# A nanobody against a Georgenia glutaredoxin

The starting design is a nanobody that lies against a helix of its target, a glutaredoxin from Georgenia. Every structure and binding outcome here is a computed prediction, with no experiment behind it.

The target: MTTRITIVTTPVCHFQEEVRQTLDALARDYPLEVREVALDSREGHALVNAHRPAMMPLVLVDDVYLSEGPLARRSLEGLLLARHEAVPAGR

The starting nanobody: EVQLVESGGGLVQAGDSLRLSCTASGRLSSDYLMAWFRQAPGKEREFVSVIILRSGVTDYADSVRGRFSISADSAKNTVYLQMNSLKPEDTAVYYCAVLELYDVVGTGRLSAFRHWGQGTQVTVSS

Structure prediction before any mutation:
Amino acid sequence: MTTRITIVTTPVCHFQEEVRQTLDALARDYPLEVREVALDSREGHALVNAHRPAMMPLVLVDDVYLSEGPLARRSLEGLLLARHEAVPAGR
Amino acid sequence: EVQLVESGGGLVQAGDSLRLSCTASGRLSSDYLMAWFRQAPGKEREFVSVIILRSGVTDYADSVRGRFSISADSAKNTVYLQMNSLKPEDTAVYYCAVLELYDVVGTGRLSAFRHWGQGTQVTVSS
Repeated sequence: MTTRITIVTTPVCHFQEEVRQTLDALARDYPLEVREVALDSREGHALVNAHRPAMMPLVLVDDVYLSEGPLARRSLEGLLLARHEAVPAGR
Repeated sequence: EVQLVESGGGLVQAGDSLRLSCTASGRLSSDYLMAWFRQAPGKEREFVSVIILRSGVTDYADSVRGRFSISADSAKNTVYLQMNSLKPEDTAVYYCAVLELYDVVGTGRLSAFRHWGQGTQVTVSS
């Protein structure tokens, strides 16, 4: 049930702290496993080559591209709602 | 009012493939996701797969990852679930559901899915 988030980061990035804060807030409501990967690492280079983002940070959900630069929060929350929709009743 | 129509269910043998489809009609924004859920008799409904129509972002339950593939034809407001290497454990009623992303209002452990299809039965015999 845990959703895995990968953030590819740089030492200096305008959106990076806001993305971290948003992920921290979502982690209070959903089981998230967040890992940060430095751009100047082997894995960071591989991820950037595969996804070719125009902005940082690059964010993946379960190894699938989600966003670059600003976090696509509504999309992420929508995915998390889908994964944790448990009970059919009462609709 | 949004309506969802699933199709493609049936009876197959283990190892076979099926393709489900779900077509949405009515008033939808251009920014929504469609998800597949399934419910076996006596069990809670569980998440299967999701796709965000605008971006093509997808996700899967671990139990189906690598076997099932979700795709979309946004011009037709239709999503497909290609189910390969079917197992008896995949036997369930499969439901599609829609969530409009503009309705996501911050954190929710509450269900946000308001539009569900009628379900289509998939039965996999051994």

We number each chain sequentially, without an antibody numbering scheme. The nanobody's framework residues Phe37 and Phe47, with Val50 and Ile52 of CDR2, cover the target helix around Ser75, Leu79, Ala82 and Arg83. CDR3 reaches the target's Arg74, Glu77, Leu81 and Glu85. Each step alters the current lead, the best design so far, and is compared with it.

## L99Q

We begin with L99Q, and the resulting binder is predicted to bind far more loosely than the starting design. Leu99, in CDR3, rests against the target's Leu81, whereas with glutamine no reliable pose emerges. A polar amide is probably a poor partner for that hydrophobic patch.

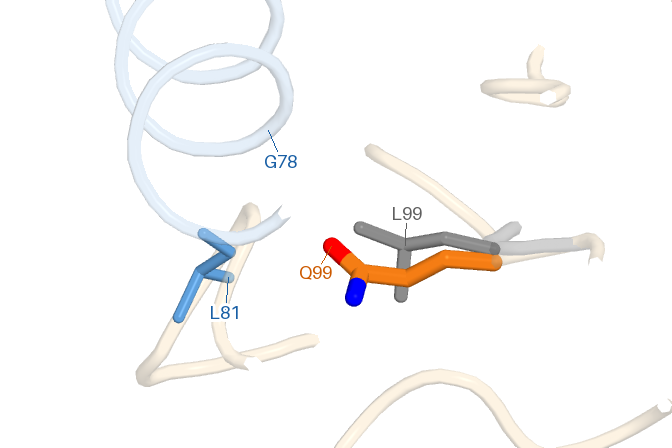
L99Q laid onto the earlier design's pose, with the old side chain gray, the new one orange and the target's Gly78 and Leu81 blue. In every panel, a dashed line is a polar contact in that particular model; some don't hold up in repeat predictions, and the text doesn't count them.

## G106R

For the binder carrying G106R, predicted association is less favorable than for the current lead. Gly106 in CDR3 only grazes the target's Glu77, and arginine finds no lasting partner. The binder's Leu101 also loses its backbone hydrogen bond to target Arg74, suggesting that the replacement disturbs the loop.

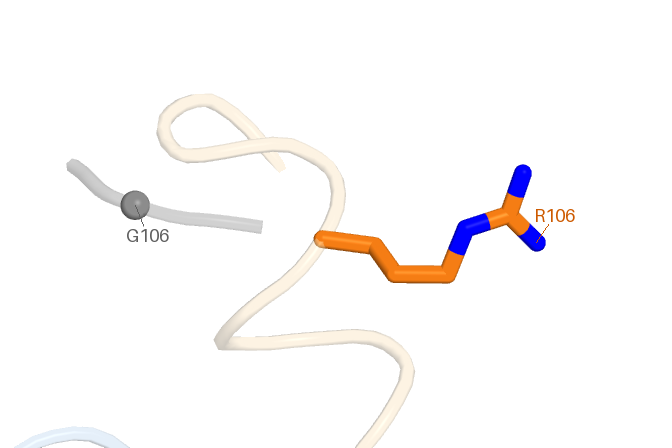
G106R, with the old binder laid onto the new pose and no target residue close enough to draw.

## T107L, G108D and R109H

After T107L, G108D and R109H, the binder is expected to bind much more weakly. These CDR3 positions start out brushing the target's Tyr30, Asp29, Glu77 and Leu81, and the variant has no dependable pose. Adding an acid and removing an arginine near acidic target residues may hurt, but we cannot separate the three replacements.

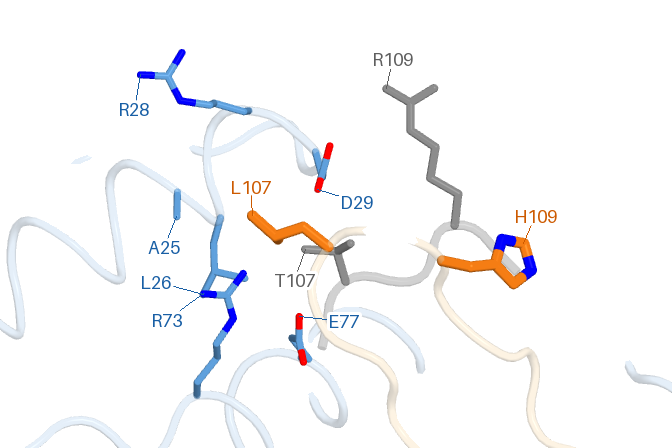
T107L and R109H, with target residues including Asp29, Arg73 and Glu77.

## I52V, D59Y and G108E

Take I52V, D59Y and G108E together, and predicted binding heads sharply downward. In CDR2, Ile52 had covered the target's Ser75 and Leu79, and Asp59 had formed a salt bridge with its Arg83. Glu108 brings an acid to a CDR3 position near target Glu77. The complex is now uncertain, and any of the three could be responsible.

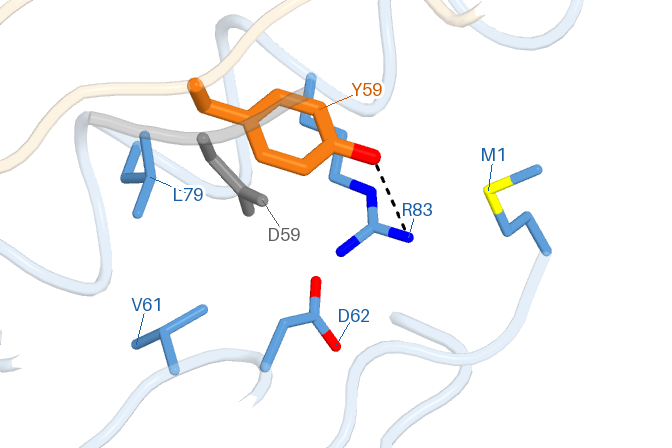
D59Y, with target residues including Asp62, Leu79 and Arg83.

## L99M

With L99M on the binder, modelled binding is down against the current lead. Methionine keeps the contact with target Leu81 and adds Gly78, while the binder's Asp59 settles against target Arg83. These gains do not explain the decline. Considering glutamine too, the site seems to prefer leucine's branched, hydrophobic shape.

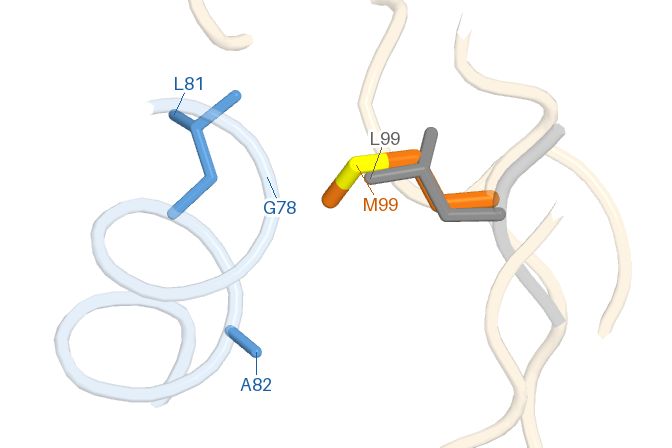
L99M, with the target's Gly78, Leu81 and Ala82.

## D59T, L101F and R109Y

If you make D59T, L101F and R109Y, predicted binding falls steeply. The replacements remove Asp59's salt bridge to target Arg83 and put aromatic rings at two CDR3 positions, one of which had bonded to target Arg74 through its backbone. Without a trustworthy pose, the cause stays open.

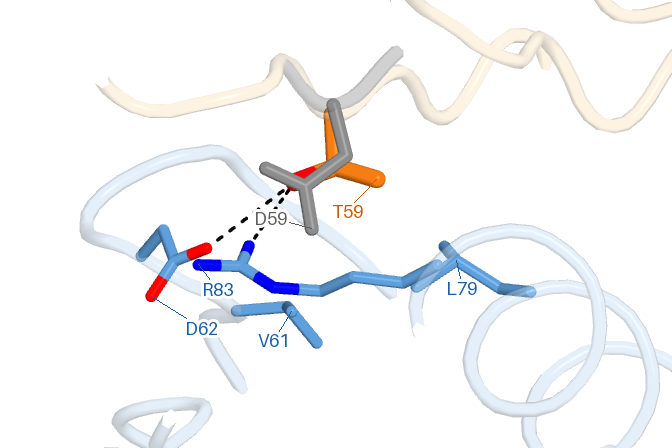
D59T, with the target's Val61, Asp62, Leu79 and Arg83.

## Y102K

Now we evaluate Y102K, which gives a tighter predicted binder and becomes the current lead. Lysine keeps this CDR3 position's backbone hydrogen bond to target Arg74, and the binder's framework Arg45 gains a contact with target Val87. The local contacts do not explain the benefit, though a flexible, positive side chain may suit the loop better than a ring.

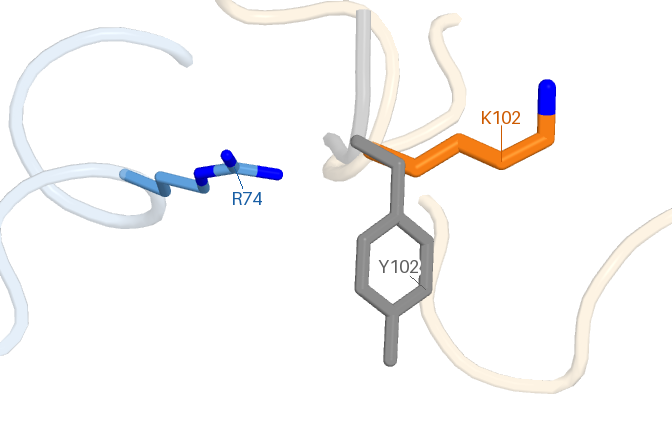
Y102K, with the target's Arg74.

## R109E

For the binder carrying R109E, association is computed to be less favorable. In the current lead, Arg109 forms a salt bridge with the target's Asp29. Glutamate holds no stable contact, plausibly because the two acids repel. The binder's Trp116 also loses touch with target Arg91.

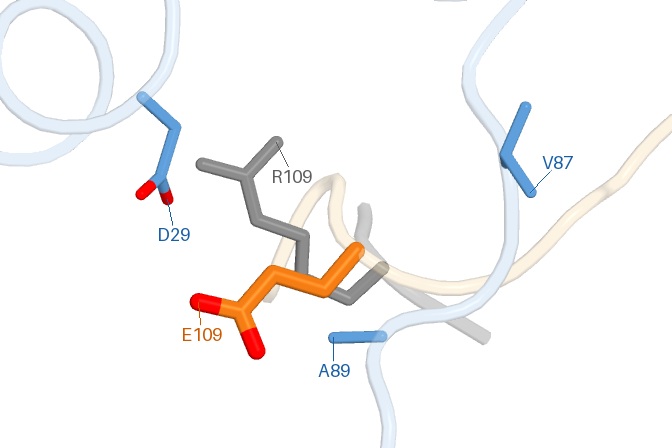
R109E, with the target's Asp29, Val87 and Ala89.

## K102R

After K102R, the binder is predicted to bind about as before, so lysine stays. The backbone hydrogen bond to target Arg74 persists, although the binder's Trp116 leaves target Arg91. Either long, basic side chain appears acceptable here.

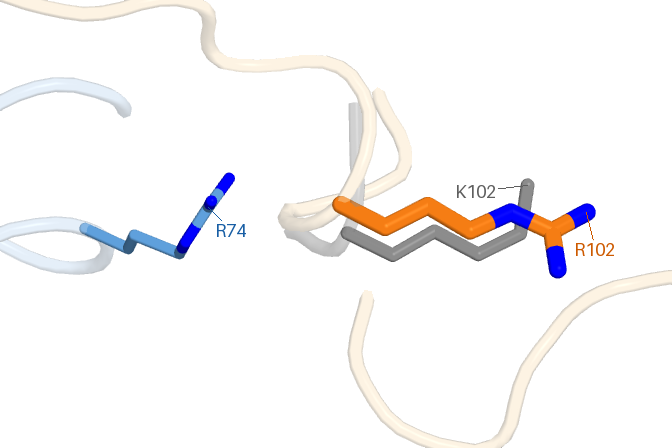
K102R, with the target's Arg74.

## A35Q

For A35Q, the predicted direction is steeply downward. Ala35, at the end of CDR1, just touches the target's Ala82, and glutamine leaves no convincing pose. There is probably too little room against the helix for a longer, polar side chain.

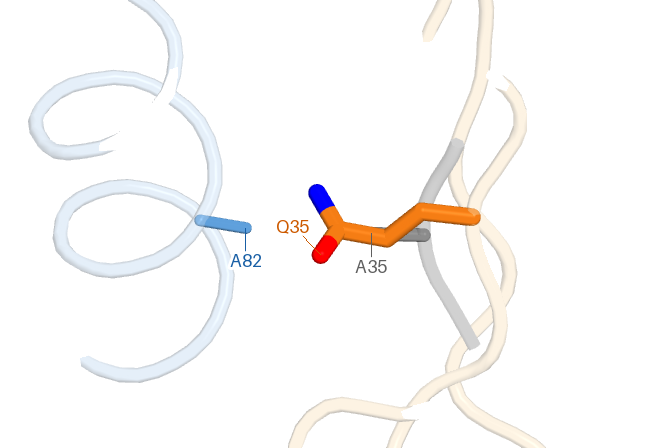
A35Q, with the target's Ala82.

## R54K, L110I and F113L

With R54K, L110I and F113L on the binder, predicted binding is up, and all three pass into the current lead. Neither position 54 in CDR2 nor 110 in CDR3 holds a consistent target contact before or after. Leu113, smaller than phenylalanine, keeps target Glu85 but releases Ala82.

Elsewhere, the binder's Asp59 gains target Leu79 as Ile52 loses it, and Trp116 loses target Arg91. The binder may be reseating, but no single replacement can take the credit.

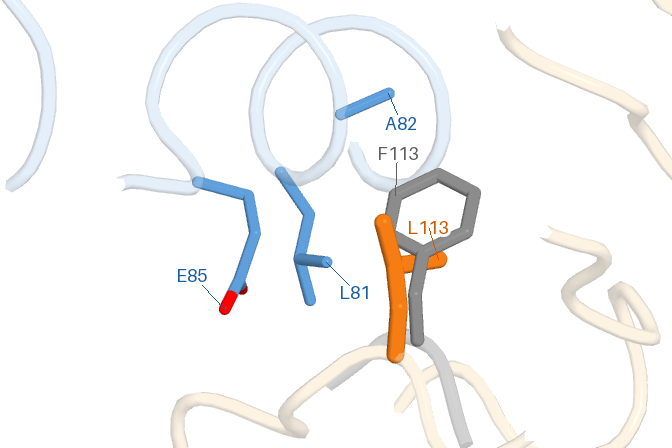
F113L, with the target's Leu81, Ala82 and Glu85.

## L33P, I52V and A112Y

Make L33P, I52V and A112Y, and expected binding drops a long way, with no well-defined pose. Leu33 in CDR1 had lain against target Gly78, Ile52 had met Ser75, and Ala112 in CDR3 had skimmed Glu85. Proline could strain the backbone, valine shorten a contact, or tyrosine crowd the interface; this step cannot tell us which.

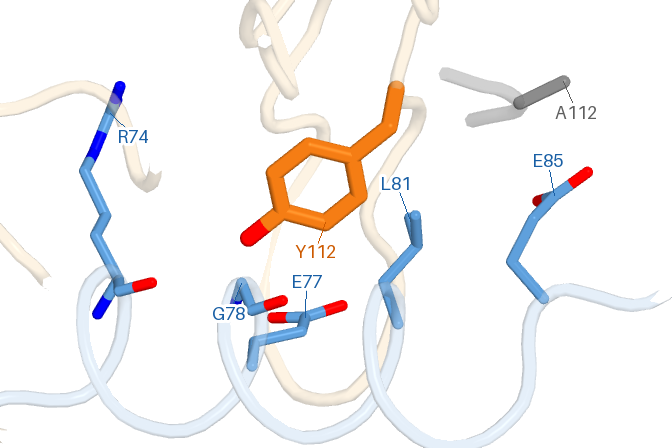
A112Y laid onto the earlier design's pose, with target residues including Leu81 and Glu85.

## D59M

Here we evaluate D59M, and the result is predicted to bind more tightly, making it the current lead. Aspartate had a salt bridge to target Arg83 but sat close to the target's like-charged Asp62. Methionine gives up both, stays against the target's Leu79 and Arg83, and reaches its Thr3. The binder's Ile52 and Leu99 regain target Leu79 and Leu81, respectively, while Phe47 loses target Met1.

Relieved repulsion and hydrophobic packing together probably outweigh the salt bridge. Tyrosine and threonine also removed the charge, but their accompanying replacements prevent a fair comparison.

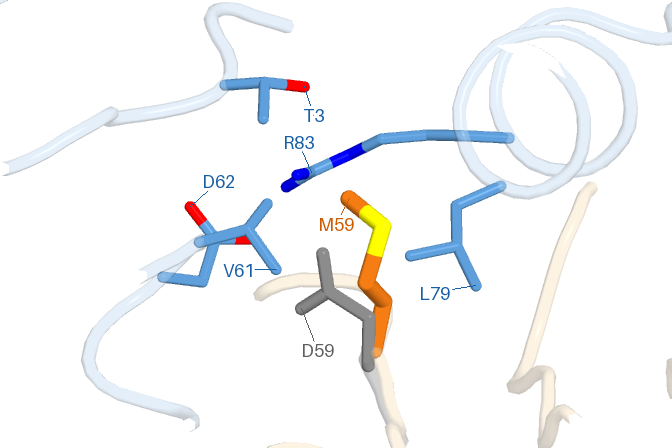
D59M, with target residues including Thr3, Asp62, Leu79 and Arg83.

## I110P

For the binder carrying I110P, predicted association is on par with the current lead, which we keep. Ile110 only brushes the target's Leu81, and proline loses even that, so this CDR3 side chain seems to contribute little.

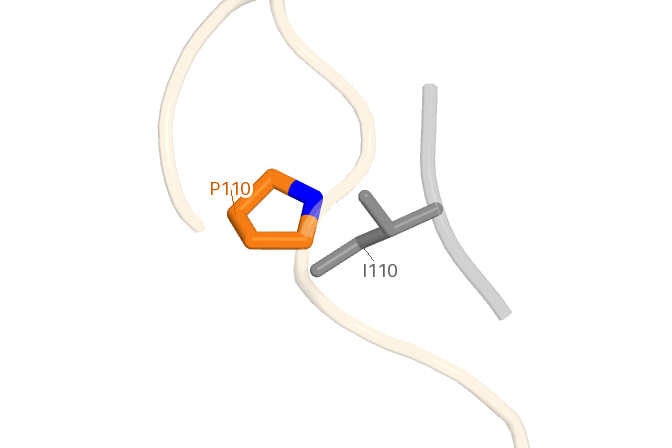
I110P, with the old binder laid onto the new pose and no target residue near enough to show.

## V105G

After V105G, the binder is expected to bind much as before, and valine stays. Val105 in CDR3 has no regular target partner, and glycine merely grazes the target's Glu77. Apparently there is little here to lose.

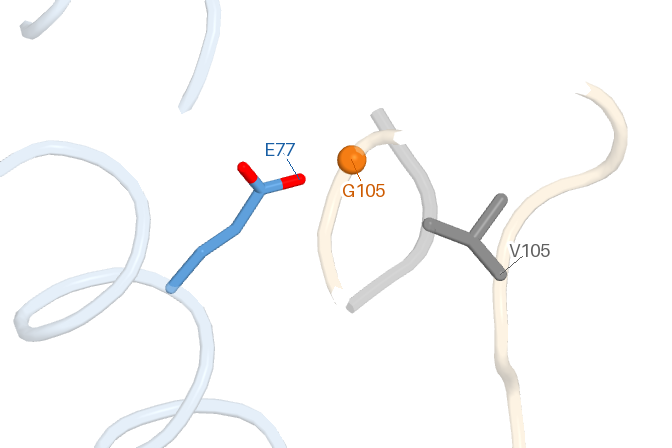
V105G, with the target's Glu77.

## T107G

For T107G, predicted binding moves neither way, and the current lead stands. Thr107 in CDR3 lightly touches the target's Ala25, Asp29, Arg73 and Glu77, and glycine stays near only Asp29 and Glu77. Such glancing contacts appear dispensable.

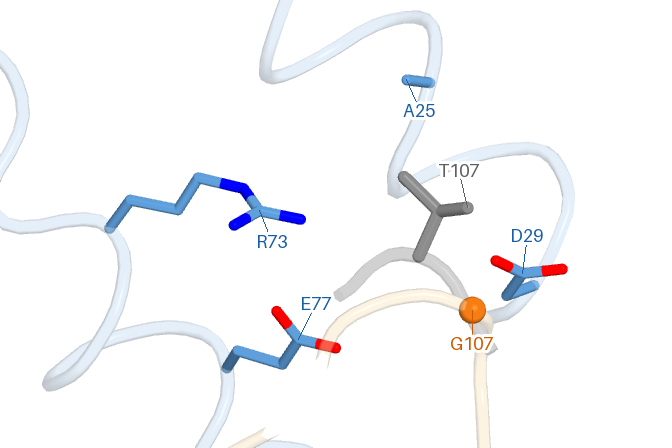
T107G, with the target's Ala25, Asp29, Arg73 and Glu77.

## The resulting design

The best design overall carries R54K, D59M, Y102K, L110I and F113L. It is predicted to bind far better than the starting nanobody, with a confidently modelled interface.

Its sequence: EVQLVESGGGLVQAGDSLRLSCTASGRLSSDYLMAWFRQAPGKEREFVSVIILKSGVTMYADSVRGRFSISADSAKNTVYLQMNSLKPEDTAVYYCAVLELKDVVGTGRISALRHWGQGTQVTVSS

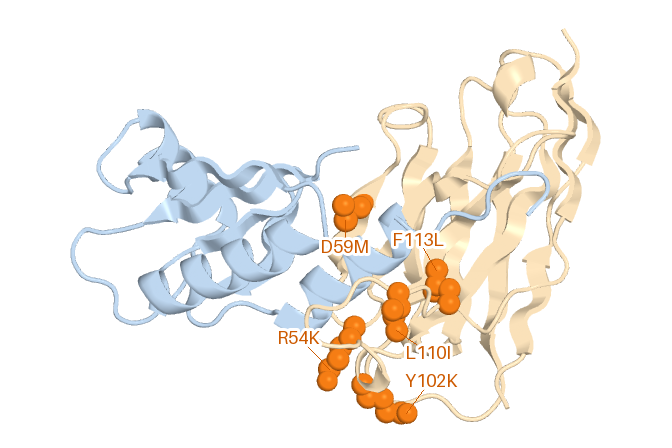
The whole final complex, with the target pale blue, the binder pale orange and side chains that differ from the start as orange spheres.

## What this target wants

The predictions favor a mostly hydrophobic face against the target helix. The binder's Leu33, Phe37, Phe47, Val50 and Ile52 cover the target's Ser75, Gly78, Leu79, Ala82 and Arg83, while Leu99 and Val104 meet its Leu81. Leucine is preferred at binder position 99, small alanine at 35, and methionine over aspartate at 59, beside the target's Leu79 and Asp62.

Around that core, the binder's Arg65 pairs with target Asp62, and Ser111, Leu113 and Trp116 engage target Glu85. The models favor keeping Arg109 near target Asp29, with lysine or arginine at binder position 102. Positions 105, 107 and 110 each tolerate the replacement tried alone there.

They argue against acids facing the target's Asp29 or Asp62, against glutamine at binder positions 35 and 99, and against trading the binder's Gly106 for arginine.